Design review of a nanobody against a DUF6455 domain protein

The target is a DUF6455 domain-containing protein from Roseobacteraceae: MHDLDKLKRHAALFDEMAQLQDVDLEQAMLDGHLSIPDLDDAVLRCANCKEPRACAVWQAQQSVPVIQPPAYCQNQELFTELKEG

The starting nanobody, numbered sequentially along its chain: QVQLQESGGGLVQPGGSLRLSCAASGLTVSFSVVGWFRQAPGKEREFVAMIYGLGNIIDYADSVKGRFTISRDNGKNTVYLQMDSLKPEDTAVYYCAAASRFTEYLDRPEEYDSWGQGTQVTVSS

All structures and binding changes described here are computational predictions, and none has been confirmed by measurement.

With R101Y in place, predicted binding is far weaker than for the starting design, which serves as the initial reference. The binder's Arg101, in CDR3, packs against target Asp15 and Gln19 and forms salt bridges with Asp15 and Glu16. The tyrosine variant cannot be placed reliably on the target, plausibly because it gives up that charge pairing with nothing to compensate.

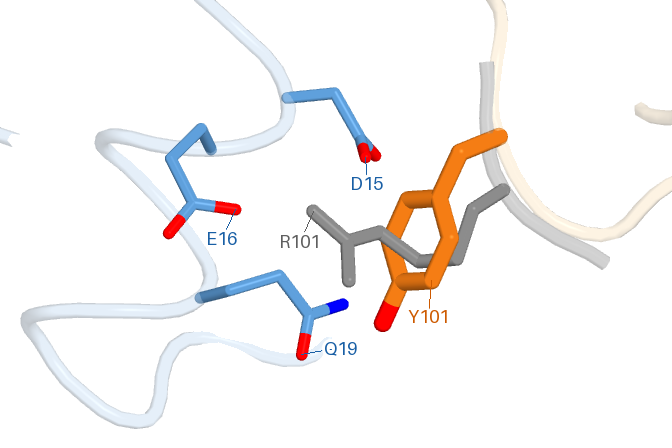
R101Y near target Asp15, Glu16 and Gln19, with the old side chain gray, the new one orange and target residues blue. Dashes in these pictures mark polar contacts in a single prediction; the description keeps to bonds found in a majority of the models.

Predicted binding under Y52D, F102E and E104L is severely impaired. In the reference, CDR2's Tyr52 lies against target Ala11, while in CDR3 Phe102 covers Lys8, Ala11 and Ala12, and Glu104 meets Arg9. No dependable pose emerges. Carboxylates would be poor partners for the alanines, but the three substitutions cannot be judged separately.

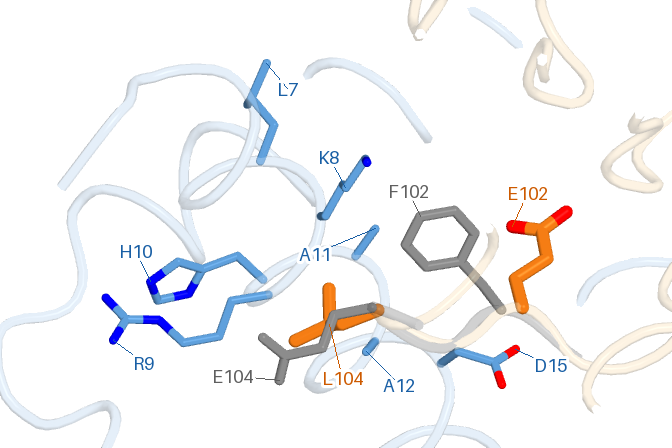
F102E and E104L near target Lys8, Arg9, Ala11 and Ala12.

In terms of predicted binding, T28F is an improvement, and it becomes the reference. Thr28 in CDR1 only grazes target Glu26 and Leu30, and the phenylalanine likewise just brushes Leu30, so its own contacts do not explain the gain. Nearby, binder Val29 now packs on Leu30 and Ser32 hydrogen-bonds to Glu26, while Phe31 loses its packing on Met29 and Leu54 its packing on Ala11 and Leu39. The benefit may come from a resettling of the loops.

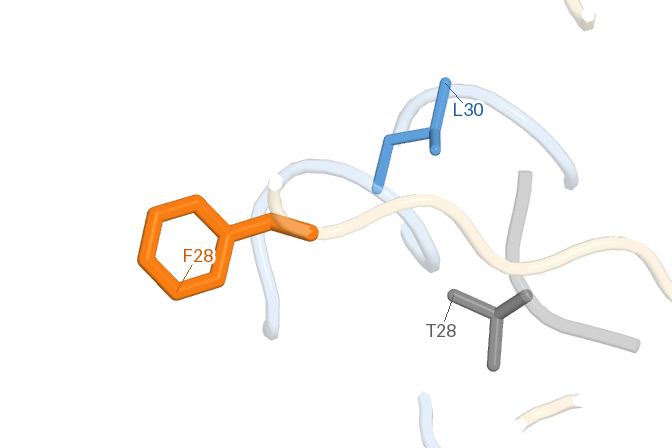
T28F beside target Leu30.

With R101Y added to this new reference, modelled binding is again far weaker. Arg101 still pairs with target Asp15 and Glu16, and the variant lacking it has no convincing pose.

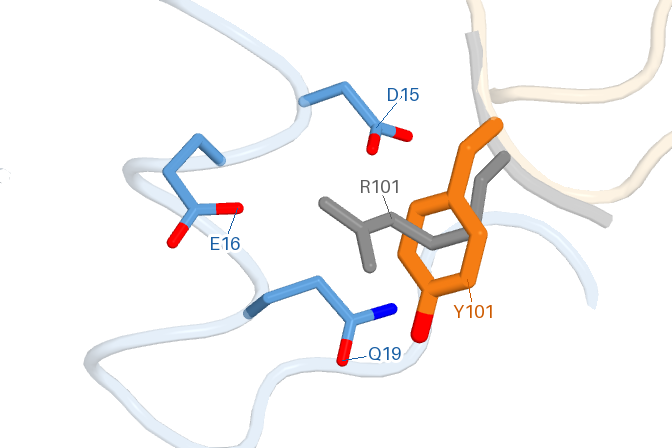
R101Y with target Asp15, Glu16 and Gln19.

Binding under G55Y is predicted to be badly impaired. Gly55 in CDR2 has no steady target contact in the reference, and the variant's placement is uncertain. A large ring may not fit among the loop's present neighbours in this pose.

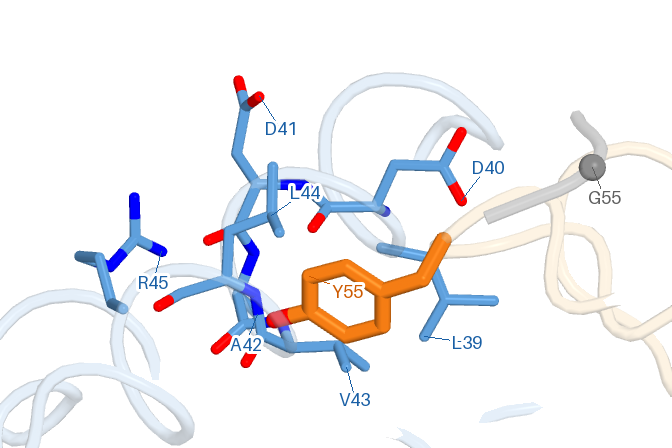
G55Y near target Leu39, Asp40 and Val43.

In computed binding, the combination of S30T, F31L and V33T is a long step backward. Binder Ser30 and Phe31 lightly touch target Glu26, Met29 and Ile36, with Ser30 also reaching Leu30, and Val33 makes no lasting contact. The variant yields no trustworthy pose, a result these slight CDR1 contacts do not account for.

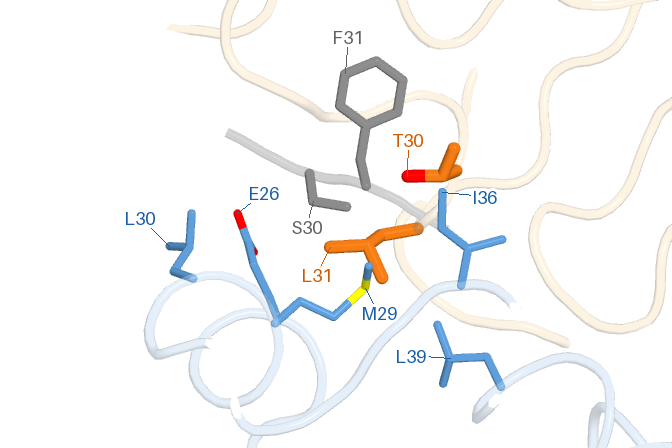
F31L and S30T near target Glu26, Met29, Leu30 and Ile36.

With N56D in place, binding is expected to be much weaker than for the reference. Asn56 in CDR2 packs on target Asp40 and hydrogen-bonds to its backbone. Aspartate removes the side-chain hydrogen-bond donor and sets one negative charge beside another, which could explain why no clear pose is found.

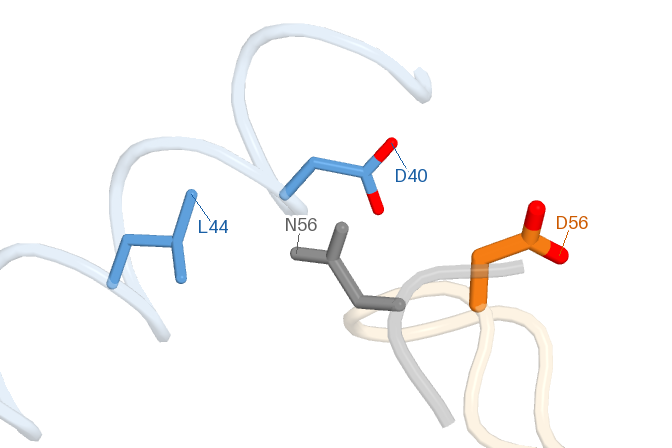
N56D beside target Asp40 and Leu44.

Modelled binding under L54I, D59G and S100T is heavily impaired. Binder Leu54 packs on target Ile36 and Asp40, with a backbone hydrogen bond to the latter. Asp59 packs on Leu4 and Lys8 and forms a salt bridge with the lysine, while Ser100 skims Asp15 and Glu26. The variant has no reliable placement. Losing the salt bridge is one possible cause, though it is not tested alone.

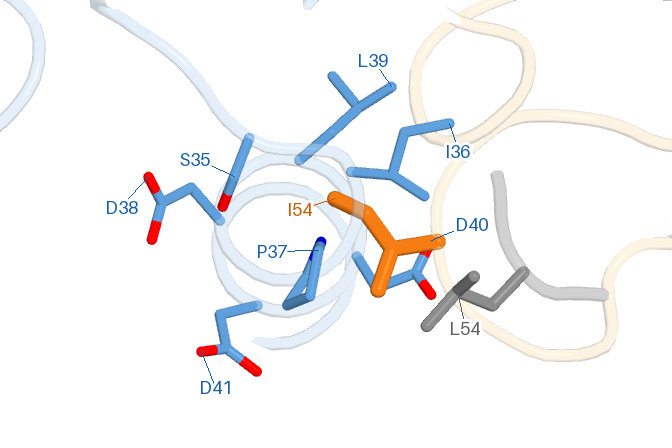
L54I near target Ile36, Leu39 and Asp40.

For predicted binding, G53K is a large step backward. Gly53 in CDR2 makes only glancing contact with target Ile36 and Asp40. Despite the nearby acid, the lysine variant finds no settled pose, perhaps because the loop needs glycine's small size or backbone freedom.

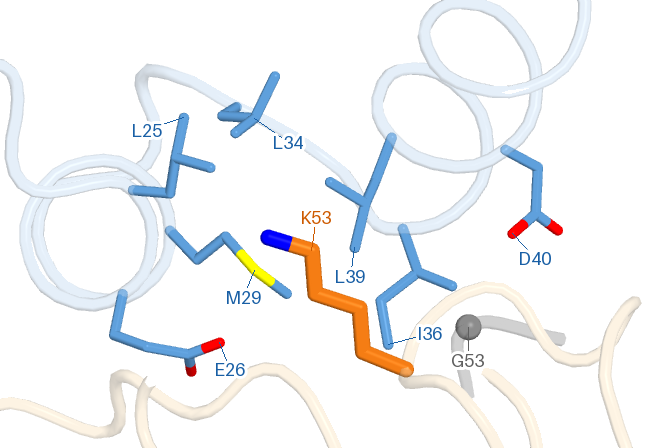
G53K near target Met29, Ile36, Leu39 and Asp40.

With I57S in place, computed binding is far weaker than for the reference. Ile57 in CDR2 rests on target Leu4, Leu7 and Lys8. The serine variant cannot be positioned with confidence, consistent with this patch needing a substantial nonpolar side chain.

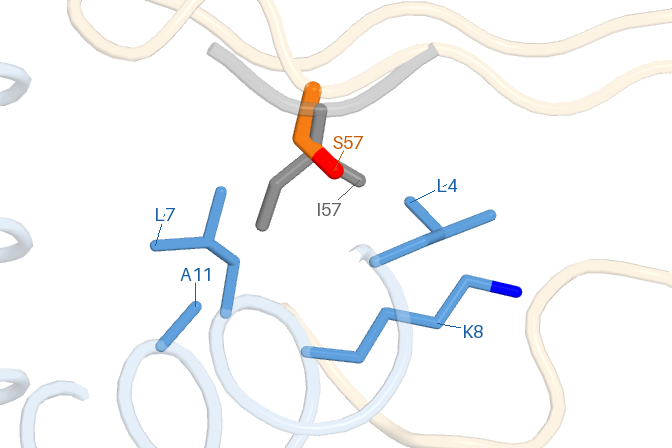
I57S facing target Leu4, Leu7 and Lys8.

Predicted binding under R101K is impaired, though less severely than with tyrosine. Lys101 keeps the packing on target Gln19 but loses arginine's salt bridges to Asp15 and Glu16. Binder Ser32 also loses its hydrogen bonds to Glu26, and Phe102 its packing on Asp15. Positive charge alone seems insufficient in this pose, where arginine's longer reach and broad guanidinium group probably matter.

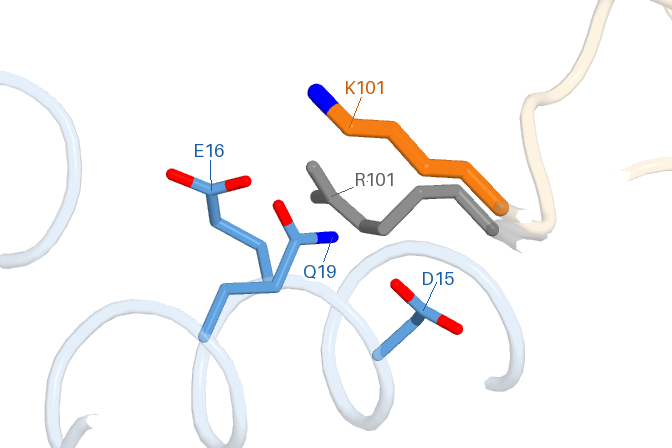
R101K with target Asp15, Glu16 and Gln19.

In modelled binding, the set F31M, Y52M and F102E falls far behind the reference. Binder Phe31 grazes target Glu26, Met29 and Ile36, and Tyr52 packs on Ala11, Leu39 and Val43. Phe102 covers Lys8, Ala11, Ala12 and Asp15, with a backbone hydrogen bond to Asp15. No credible pose results. Glu102 might be repelled by Asp15, but its effect is not isolated from those of the methionines.

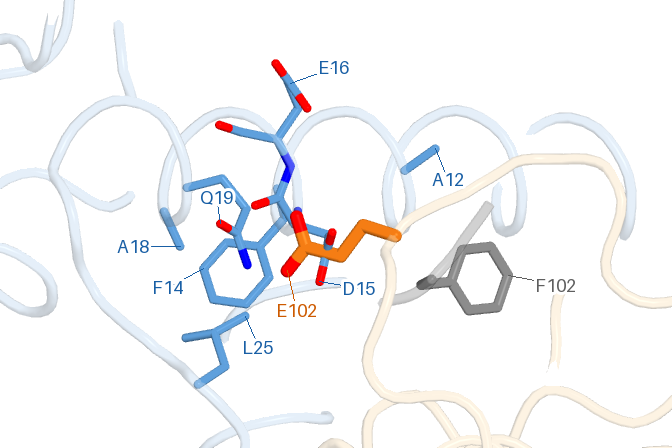
F102E near target Ala12, Asp15 and Glu16.

With S100R in place, predicted binding is stronger, and the reference now carries T28F and S100R. Where CDR3's Ser100 only skims target Asp15 and Glu26, arginine reaches Asp24 to form a salt bridge and packs on Glu26. A long, positive side chain appears to suit this acidic patch well enough to outweigh the loss of binder Val29's packing on Leu30.

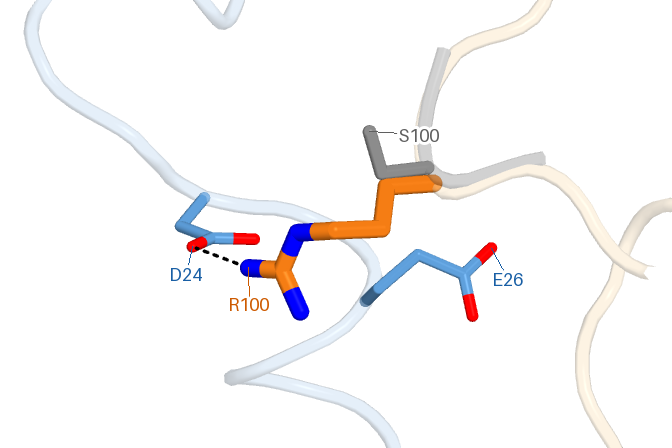
S100R with target Asp24 and Glu26.

Computed binding under R101Y on this updated reference is severely impaired. The salt bridges to target Asp15 and Glu16 are again given up, and the pose is unresolved. The neighbouring Arg100 apparently cannot make up for them by itself.

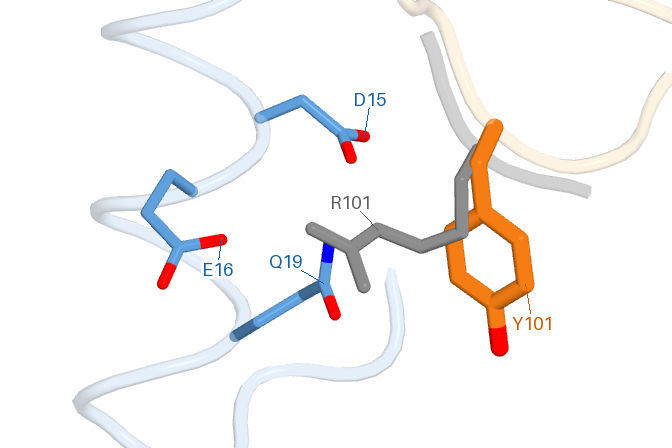
R101Y near target Asp15, Glu16 and Gln19.

In terms of predicted binding, the combination of Y52S, G55Y and R101Y is an improvement, and all three join the reference. The pose shifts. Binder Tyr52 had packed on target Ala11, Leu39 and Val43, whereas Ser52 makes no steady contact. Tyr55, replacing a glycine with no steady contact, takes over that patch, extends to Phe14 and Asp15, and hydrogen-bonds to Asp15. Tyr101 keeps only the packing on Gln19. Elsewhere, binder Phe31 now packs on Glu26, Met29 and Leu30, while Ser32 loses its hydrogen bonds to Glu26 and Leu54 leaves Ile36.

G55Y and R101Y each fare poorly as single substitutions, so context matters. A reasonable inference is that shrinking residue 52 makes room for Tyr55, which then engages Asp15 in place of Arg101. No variant separates the contributions to this gain.

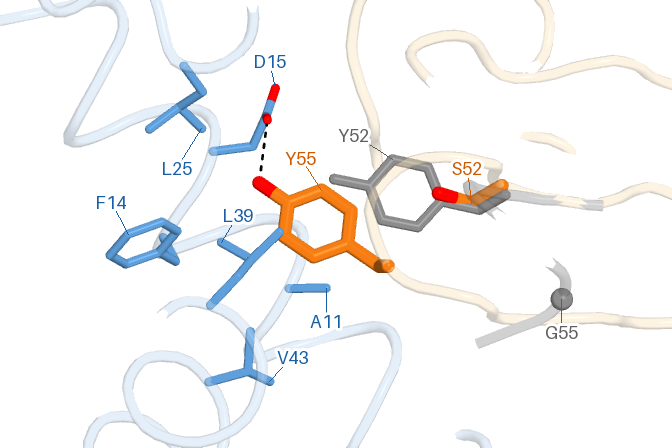
G55Y and Y52S with target Ala11, Phe14, Asp15, Leu39 and Val43.

With R100T in place, binding is expected to be far weaker than for the reference. Threonine is too short and lacks the charge to replace Arg100's salt bridge to target Asp24, and the variant has no dependable pose. Together with the gain from S100R, this suggests that the charge pair is important.

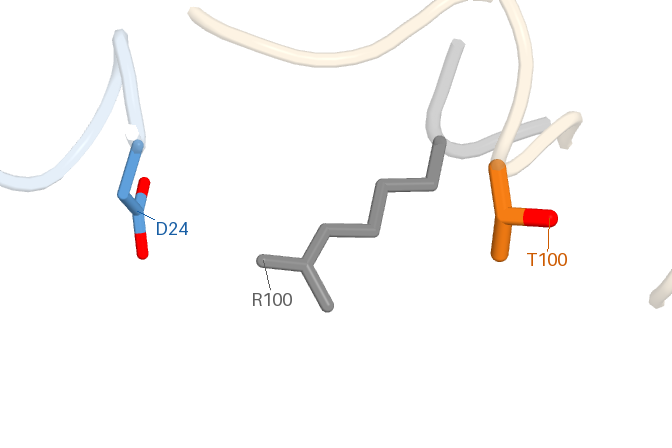
R100T near target Asp24.

Predicted binding under I57K is badly impaired. Binder Ile57 packs on target Leu7 and Lys8, and the lysine variant cannot be placed reliably. As with serine, a branched hydrophobic side chain is lost, and here repulsion from Lys8 may add to the cost.

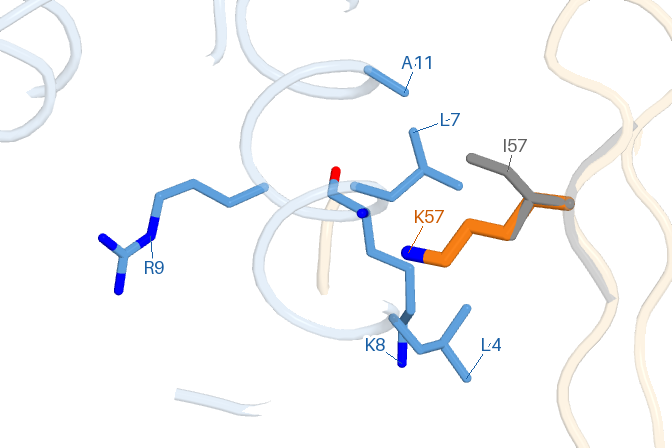
I57K facing target Leu4, Leu7 and Lys8.

The best design overall carries T28F, Y52S, G55Y, S100R and R101Y. It is predicted to bind far better than the starting nanobody, although confidence in its modelled interface is only moderate.

Its sequence is: QVQLQESGGGLVQPGGSLRLSCAASGLFVSFSVVGWFRQAPGKEREFVAMISGLYNIIDYADSVKGRFTISRDNGKNTVYLQMDSLKPEDTAVYYCAAARYFTEYLDRPEEYDSWGQGTQVTVSS

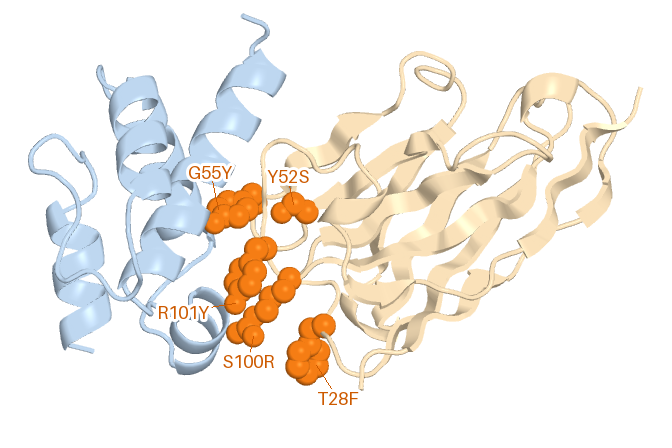
The whole final complex, with the target pale blue, the binder pale orange and the side chains that differ from the start as orange spheres.

The predictions favor a binder that covers the target's nonpolar helical surface and pairs with the charges around it. In CDR2, that means an aromatic at 55 against target Ala11, Phe14, Leu39 and Val43, able to hydrogen-bond to Asp15 and accompanied by a small residue at 52. It also means a hydrophobic side chain at 57 against Leu7 and Lys8, and, in CDR3, an arginine at 100 to reach Asp24. Phenylalanine at 28 is favored too, probably for indirect reasons.

Other binder residues carry the modelled interface without having been tested singly. Phe31 lies on target Glu26, Met29 and Leu30, Leu54 on Leu25, Met29 and Leu39, and Phe102 on Lys8, Ala11, Ala12 and Asp15. The acidic Asp59 and Glu104 meet Lys8 and Arg9, respectively.

The predictions disfavor serine or lysine at 57, threonine at 100 and, in the earlier pose, lysine at 53 or aspartate at 56. Both combinations containing glutamate at 102 also fare poorly. Positions 52, 55 and 101 are best treated as a unit: with the original CDR2, arginine is favored at 101, and tyrosine there is supported only alongside Ser52 and Tyr55.